Target, a universal stress protein from Bacillaceae (possibly one domain of it): MYKKILLASDGSNFALRAADQAIKLASLSRNAVIEVVYVVDLDTSKRDAIYYMDSDIIKEERKKRLKLTEEKIKASGVDYHSSILYGEPGPAIVTYANENKFDIVVLGSRGLNALQEMVLGSVSHKVAKRVQCPVMIVK
Starting nanobody, the first working design, numbered sequentially: QVQLVESGGGLVRTGGSLRLSCAASGSTSGLGSMKWYRQAPGLQREWIATIYRNGDTNYASSVEGRFTGSRENEETVYLYLNNLEPEDTAVYYCEVLNWRTLETYWGQGTQVTVSS

This is the structural model for those sequences.
Amino acid sequence: MYKKILLASDGSNFALRAADQAIKLASLSRNAVIEVVYVVDLDTSKRDAIYYMDSDIIKEERKKRLKLTEEKIKASGVDYHSSILYGEPGPAIVTYANENKFDIVVLGSRGLNALQEMVLGSVSHKVAKRVQCPVMIVK
Amino acid sequence: QVQLVESGGGLVRTGGSLRLSCAASGSTSGLGSMKWYRQAPGLQREWIATIYRNGDTNYASSVEGRFTGSRENEETVYLYLNNLEPEDTAVYYCEVLNWRTLETYWGQGTQVTVSS
């Protein structure tokens, strides 16, 4: 029974569809919890800082992306909390998932910036390869 | 091992207000959302509010607009009961899930009585 569910989200449409599936899994049991993680990548943050001109704007944009996912889970009534991880997204999610013993990791097949011709984004590929628990990749 | 203690209940007239508190003690690492329920005499326990770790709230339709939850810290939440009606008379309970252990804890409840 899946009670402790990790949802990796970058706020993309892929991540929102992944949230729908995480909610369905969590709804199968009374005490399931979804932990939503968002990874702040320093290299991406440098590019965002150049584009948005200061760090407060970058933080607000990330809050908006995470908020869409959180509101979807909140509307379902499933218990959740969220965490921000720092570092390269794939490795950060893998380390976090393996250290915290989740029952399943759920994430989208691609992220915000994935090319449409890609079958699987680099984050979902790394997670599927290295995470020790079941992984659900949502298209 | 978490103990939850609700407080702040009492007798109030219709239209009045109360502030309920729920405080956790003991092994409080890993507390998740804190939820409020109520149970009127002869009825089943009814969910009325959830206060998430980030401070966000969700309410049952029966209390939305009248009740407001807030979270002081990881161990303590409040529920502000406004514009109370006799139908709000109940024992109010607090529940928390520890997200690390998946164990659920309940308080003993605090009585709210609303008189006409």
Nobody measured binding here: the structures and the effects of every swap were computed by a structure prediction model.

## Variant 1: Lys35Gly and Asn58His

This variant combined Lys35Gly in CDR1 with Asn58His in CDR2. Computed binding went down, and neither swap was kept. In the working design, the binder's Asn58 side chain hydrogen-bonded to the backbone of the target's Lys74 and also packed against that residue, while Lys35 made only marginal contact with the target's Asp79. The model gave no reliable placement for the variant, so its new contacts could not be read. One plausible reason is size: His is bulkier than Asn and may not have fitted where the smaller polar side chain did.

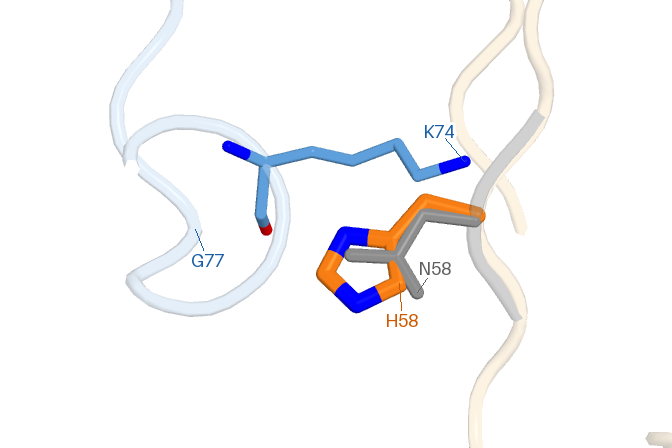
Close-up of Asn58His near target Lys74 and Gly77, with the old side chain gray, the new one orange and the target blue; the variant is laid onto the earlier pose. In every panel, a dashed line is a polar contact in that particular model; some don't hold up in repeat predictions, and the text doesn't count them.

## Variant 2: Asn58Trp and Leu97Ser

Here Asn58Trp in CDR2 was paired with Leu97Ser in CDR3. The pair was expected to reduce affinity, so the working design was unchanged. Asn58 again stood to lose its hydrogen bond to the backbone of target Lys74, and Leu97 its packing on the target's Asn31 and Val33. No dependable pose came back to show what replaced them. Trp is far larger than Asn, which may have made it a poor substitute in a spot held by a compact polar group. How much the Leu97 swap added cannot be told from the pair.

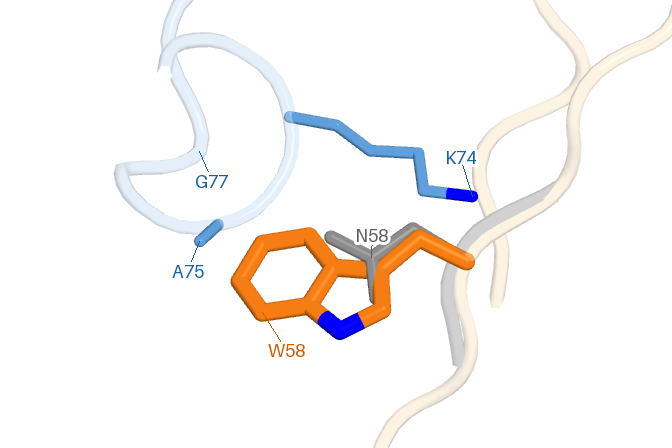
Close-up of Asn58Trp near target Lys74, Ala75 and Gly77, laid onto the earlier pose.

## Variant 3: Asn54Ser and Glu95Asp

Asn54Ser in CDR2 was joined by Glu95Asp in CDR3. Computed binding went down, and both swaps were dropped. Asn54 had only grazed the target's Glu70 and Tyr80, whereas Glu95 formed a salt bridge with the target's Arg30. Asp keeps the negative charge but is shorter than Glu, so it may have reached Arg30 less well. That remains an inference, since the variant's own interface was not predicted with confidence.

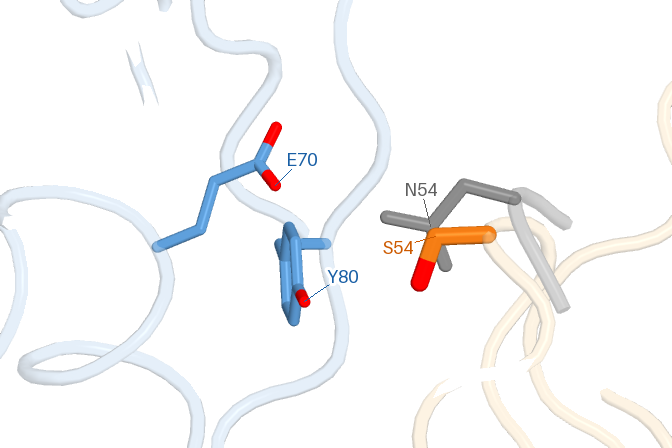
Close-up of Asn54Ser near target Glu70 and Tyr80.

## Variant 4: Arg53Lys and Asp56Ile

Two neighbors in CDR2 changed together: Arg53Lys and Asp56Ile. The variant was expected to reduce affinity, and the working design carried on without them. Arg53 had packed on the target's His81, and Asp56 had lightly touched Lys74 and Tyr80. Arg53Lys preserved the positive charge, but Asp56Ile removed a negative charge close to the positively charged Lys74, which may have cost something. The model offered no trustworthy pose to test this, and the two effects could not be separated.

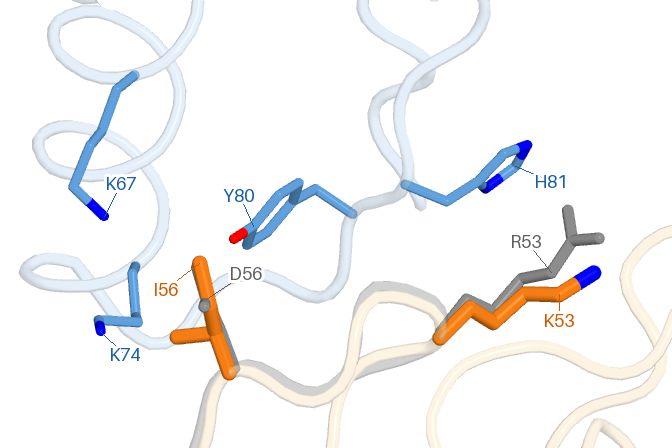
Close-up of Arg53Lys and Asp56Ile near target Lys67, Lys74, Tyr80 and His81, laid onto the earlier pose.

## Variant 5: Ser33Pro and Leu102Tyr

This variant carried Ser33Pro in CDR1 and Leu102Tyr in CDR3. Computed binding went down, so neither swap went forward. Ser33 had hydrogen-bonded to the target's Asp79, and Leu102 had packed on the target's Lys3. Pro has no side-chain hydroxyl, so losing a polar partner for Asp79 is a likely part of the cost. The effect of the larger, aromatic Tyr102 stayed unclear, because the new arrangement was not resolved with confidence.

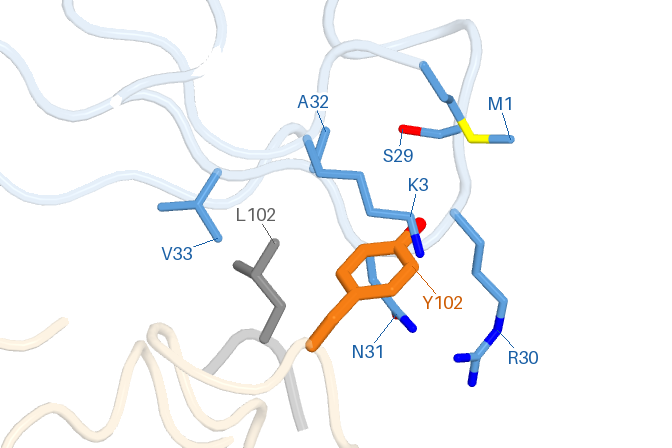
Close-up of Leu102Tyr near target Met1, Lys3, Ser29, Arg30, Asn31, Ala32 and Val33, laid onto the earlier pose.

## Variant 6: Lys35Asp and Tyr52Ile

Lys35Asp in CDR1 was tried with Tyr52Ile in CDR2. The combination was expected to reduce affinity, and the working design stayed put. Lys35 had sat at the edge of target Asp79, while Tyr52 had packed on the target's Lys74 and Tyr80. Lys35Asp placed a negative charge near another negative charge, so repulsion is a reasonable suspicion. Tyr52Ile also removed an aromatic ring, and with no secure pose the blame could not be divided.

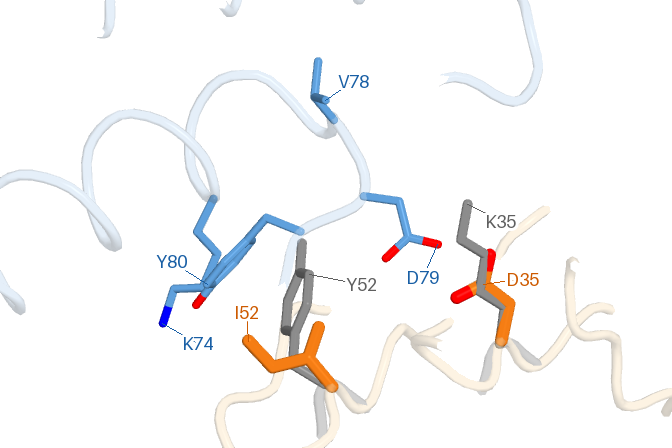
Close-up of Lys35Asp and Tyr52Ile near target Lys74, Val78, Asp79 and Tyr80, laid onto the earlier pose.

## Variant 7: Tyr52Gly and Glu95Phe

Tyr52Gly in CDR2 came with Glu95Phe in CDR3. Computed binding went down, and the working design was retained. The old contacts were Tyr52 packing on target Lys74 and Tyr80, and the salt bridge between Glu95 and target Arg30. Both swaps removed something basic: Gly has no side chain to pack, and Phe has no charge to pair with Arg. These losses probably mattered, although the prediction was too uncertain to show what the variant did instead.

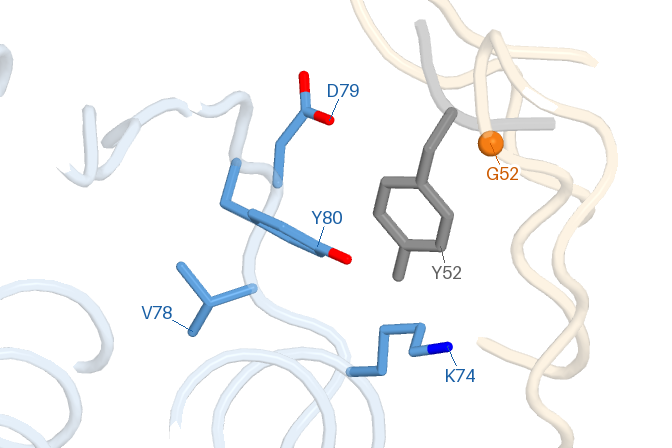
Close-up of Tyr52Gly near target Lys74, Val78, Asp79 and Tyr80.

## Variant 8: Tyr52Asn and Leu102Val

Next came Tyr52Asn in CDR2 with Leu102Val in CDR3. This variant was expected to reduce affinity, so its swaps were set aside. Tyr52 had covered parts of target Lys74 and Tyr80, and Leu102 had packed on target Lys3. Asn is smaller than Tyr and not aromatic; Val is a little shorter than Leu. A shared loss of packing surface would fit the result, but the model did not settle on a pose that could confirm it.

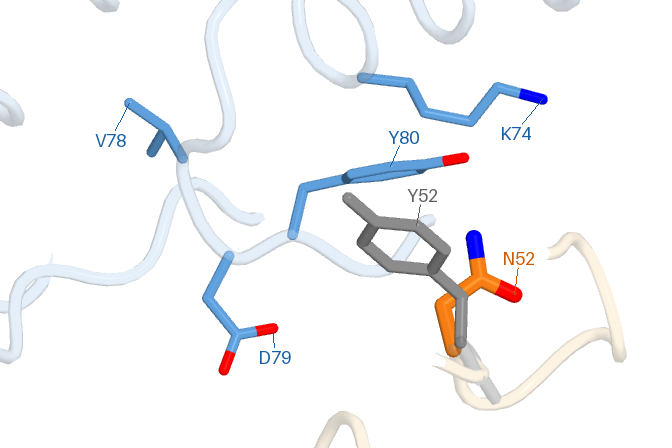
Close-up of Tyr52Asn near target Lys74, Val78, Asp79 and Tyr80, laid onto the earlier pose.

## Variant 9: Tyr52Leu and Leu97Ala

Tyr52Leu in CDR2 was combined with Leu97Ala in CDR3. Computed binding went down, leaving the working design as before. Leu at position 52 is greasy but lacks the aromatic ring that had packed on target Lys74 and Tyr80. Ala at position 97 is smaller than the Leu that had packed on target Asn31 and Val33. Reduced side-chain coverage is the simplest inference, with no confident new contacts to check it against.

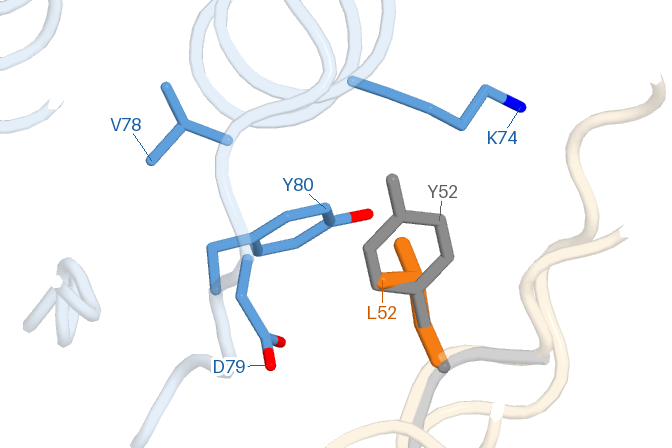
Close-up of Tyr52Leu near target Lys74, Val78, Asp79 and Tyr80, laid onto the earlier pose.

## Variant 10: Tyr52Phe and Leu97Trp

The swaps here were Tyr52Phe in CDR2 and Leu97Trp in CDR3. Together they were expected to reduce affinity, and neither was carried forward. Phe kept the ring at position 52 and lost only the hydroxyl, for which the working design showed no hydrogen bond to the target. Trp97 was much larger than the Leu that had packed on target Asn31 and Val33, so crowding is possible. The earlier contacts do not settle the matter, and the variant had no reliable pose of its own.

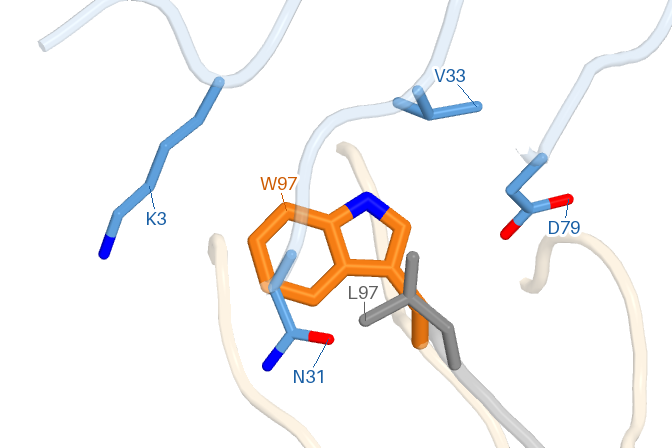
Close-up of Leu97Trp near target Lys3, Asn31, Val33 and Asp79.

## Variant 11: Thr57Ala and Trp99Tyr

Thr57Ala in CDR2 was paired with Trp99Tyr in CDR3. Computed binding went up, and both swaps entered the working design. At position 57, a backbone hydrogen bond to target Lys74 gave way to marginal contact. At position 99, Trp had packed only on target His81; Tyr packed on Val33, Asp79 and His81, and its side chain hydrogen-bonded to Asp79 and to the backbone of Tyr80. Tyr's combination of ring and polar hydroxyl probably suited this mixed patch, though the pair was not split to prove it.

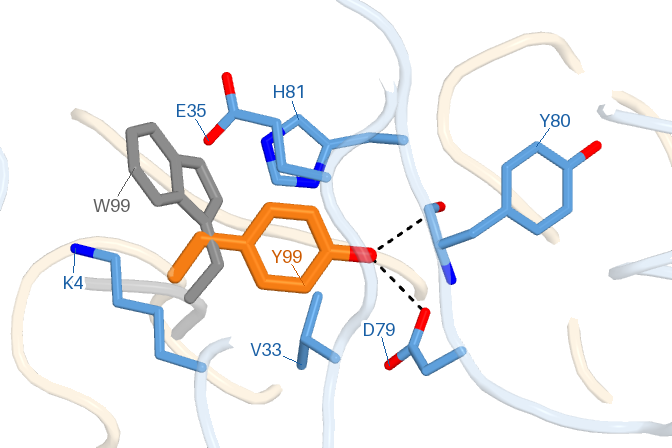
Close-up of Trp99Tyr near target Lys4, Val33, Glu35, Asp79, Tyr80 and His81.

## Variant 12: Tyr52Trp and Leu97Val

With Ala57 and Tyr99 now in place, Tyr52Trp in CDR2 was tried alongside Leu97Val in CDR3. Computed binding went down by a large margin, and both were discarded. Tyr52 had packed on target Lys74 and Tyr80, while Leu97 now made only light contact with Asn31, Val33 and Asp79. Trp kept an aromatic side chain but was bulkier than Tyr, so it may not have fitted the same space. The pose was too uncertain to tell that from an effect of Val97.

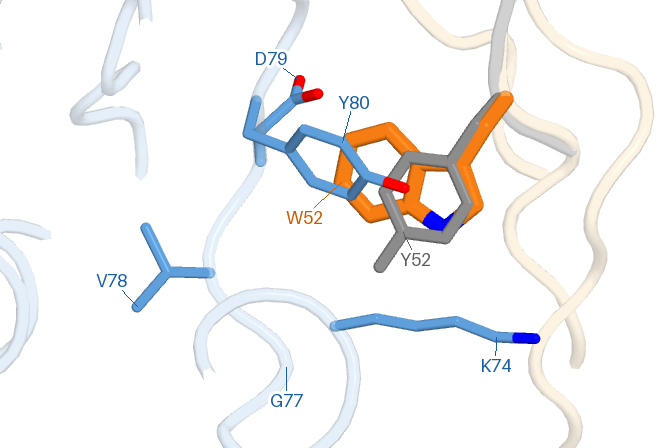
Close-up of Tyr52Trp near target Lys74, Gly77, Val78, Asp79 and Tyr80, laid onto the earlier pose.

## Variant 13: Tyr99Trp and Leu102Tyr

Two CDR3 positions changed: Tyr99Trp and Leu102Tyr. The variant was expected to reduce affinity strongly, so the working design kept Tyr99 and Leu102. Tyr99 had been packing on target Val33, Asp79 and His81 while hydrogen-bonding to Asp79 and the Tyr80 backbone. Trp lacks Tyr's hydroxyl, and losing that polar group is a likely contributor. Leu102Tyr, which replaced a residue packed on target Lys3, may have added to the drop; no confident pose separated the two.

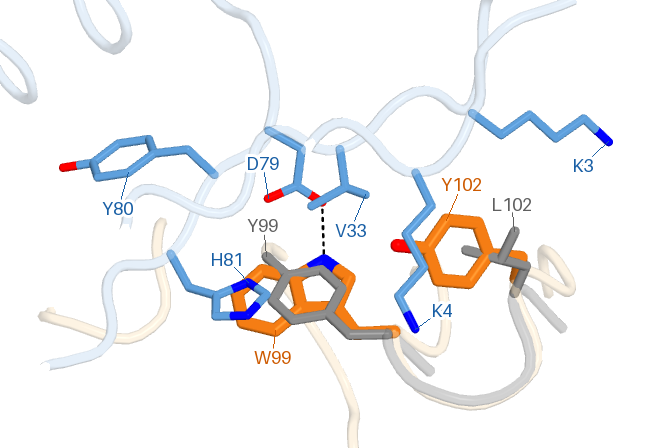
Close-up of Tyr99Trp and Leu102Tyr near target Lys3, Lys4, Val33, Asp79, Tyr80 and His81.

## Variant 14: Arg53Phe and Leu97Asn

Arg53Phe in CDR2 was combined with Leu97Asn in CDR3. Computed binding was essentially unchanged, and the working design was not replaced. Phe53 packed on target Tyr80, His81 and Ser82, where Arg53 had barely met His81. Asn97 kept the same light contacts as Leu97. Elsewhere, binder Arg100 gained a backbone hydrogen bond to target Lys4, and Leu102 gained packing on Val33. Against that, Tyr99 shifted its packing from Val33 and Asp79 to Glu35 and lost its hydrogen bond to the Tyr80 backbone. Gains and losses may simply have offset each other.

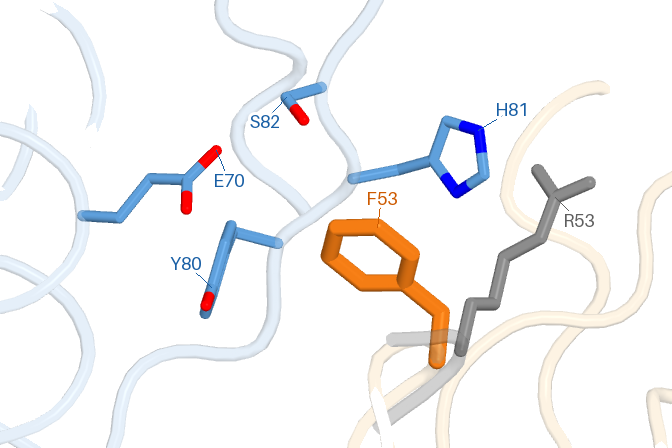
Close-up of Arg53Phe near target Glu70, Tyr80, His81 and Ser82.

## Variant 15: Ser33Arg and Leu97His

Ser33Arg in CDR1 was tested with Leu97His in CDR3. Computed binding went down sharply, and neither swap was retained. Ser33 had hydrogen-bonded to target Asp79. Arg's positive charge could in principle suit that acidic residue, so charge alone does not explain the drop; its much greater size may. His97 replaced a Leu with only light contacts, and its share of the loss was unknown, as the interface was not confidently modeled.

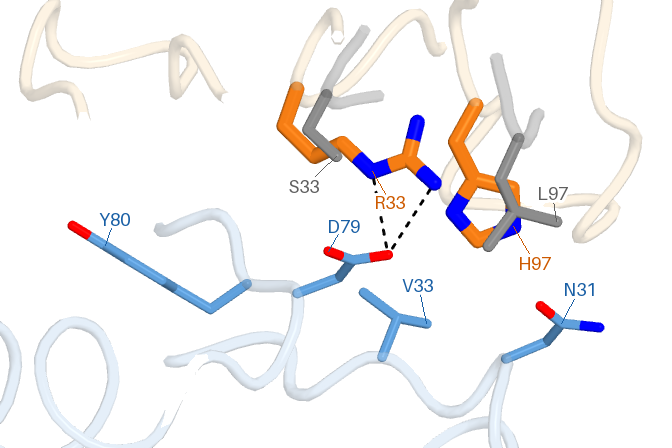
Close-up of Ser33Arg and Leu97His near target Asn31, Val33, Asp79 and Tyr80.

## Variant 16: Ala57Pro and Leu102Met

Ala57Pro in CDR2 was joined by Leu102Met in CDR3. The pair was expected to enhance affinity by a large margin, and both swaps were adopted. Pro57 made a backbone hydrogen bond to target Lys74, where Ala57 had only touched it. Met102 packed on Lys3, Lys4 and Val33, whereas Leu102 had packed on Lys3 alone; Met's longer, flexible side chain may have helped. Lys35 also gained packing on Asp79, and Tyr99 a backbone hydrogen bond to Lys4. The costs were Asp56's packing and salt bridge with Lys74, and Tyr99's hydrogen bond to the Tyr80 backbone. The two swaps were not tested apart.

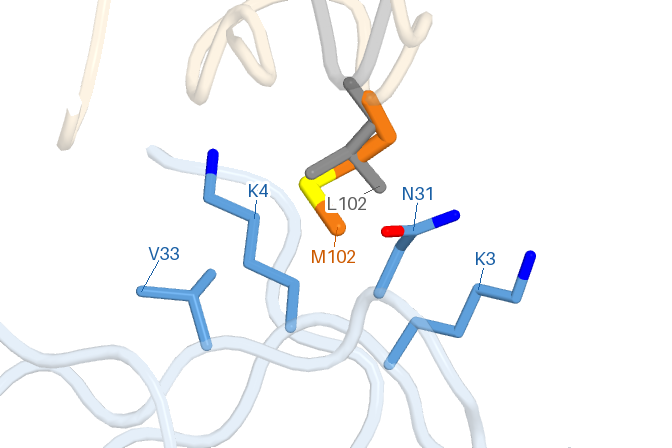
Close-up of Leu102Met near target Lys3, Lys4, Asn31 and Val33.

## What this target wants from a binder

The best design was the last working design, which differed from the start by Thr57Pro, Trp99Tyr and Leu102Met. Its computed binding was far better than the starting design's, and its modeled interface was moderately confident.

Final nanobody: QVQLVESGGGLVRTGGSLRLSCAASGSTSGLGSMKWYRQAPGLQREWIATIYRNGDPNYASSVEGRFTGSRENEETVYLYLNNLEPEDTAVYYCEVLNYRTMETYWGQGTQVTVSS

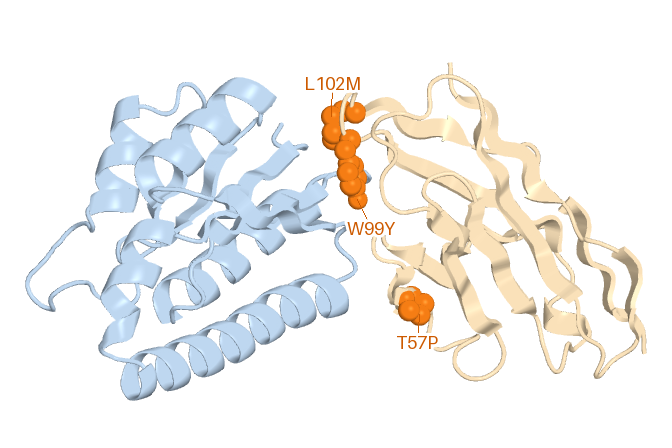
The whole final complex, with the target pale blue, the binder pale orange and the side chains changed from the start as orange spheres.

The predictions favored a polar and aromatic CDR2 against target Lys74 and Tyr80. Tyr52 packed on both, and all six replacements tried there accompanied a predicted loss, though always with a second swap. Asn58 suited a compact polar role at Lys74; His and Trp both fared worse in pairs. Position 57 worked through its backbone, and Pro appeared in the best design. Position 53 looked more forgiving, since Phe came out even when paired with Leu97Asn.

Around target Asp79, the predictions favored small, polar Ser33, Lys35 with its positive charge, and Tyr99, which combined a ring with a hydroxyl. Bulk at position 33, a negative charge at position 35 and Trp at position 99 are best avoided, with the caution that each was tested in company.

Near target Lys3, Lys4 and Val33, a flexible, nonpolar side chain at position 102 looked best: Met was in the strongest predicted design, while variants with Tyr or Val there did worse. Leu97 packed on Asn31 and Val33 in the final model, and no replacement improved on it, although Asn was tolerated alongside Arg53Phe. Glu95 is a less certain case. Losing its charge or length accompanied weaker predicted binding, yet its salt bridge with Arg30 was not among the final design's main contacts.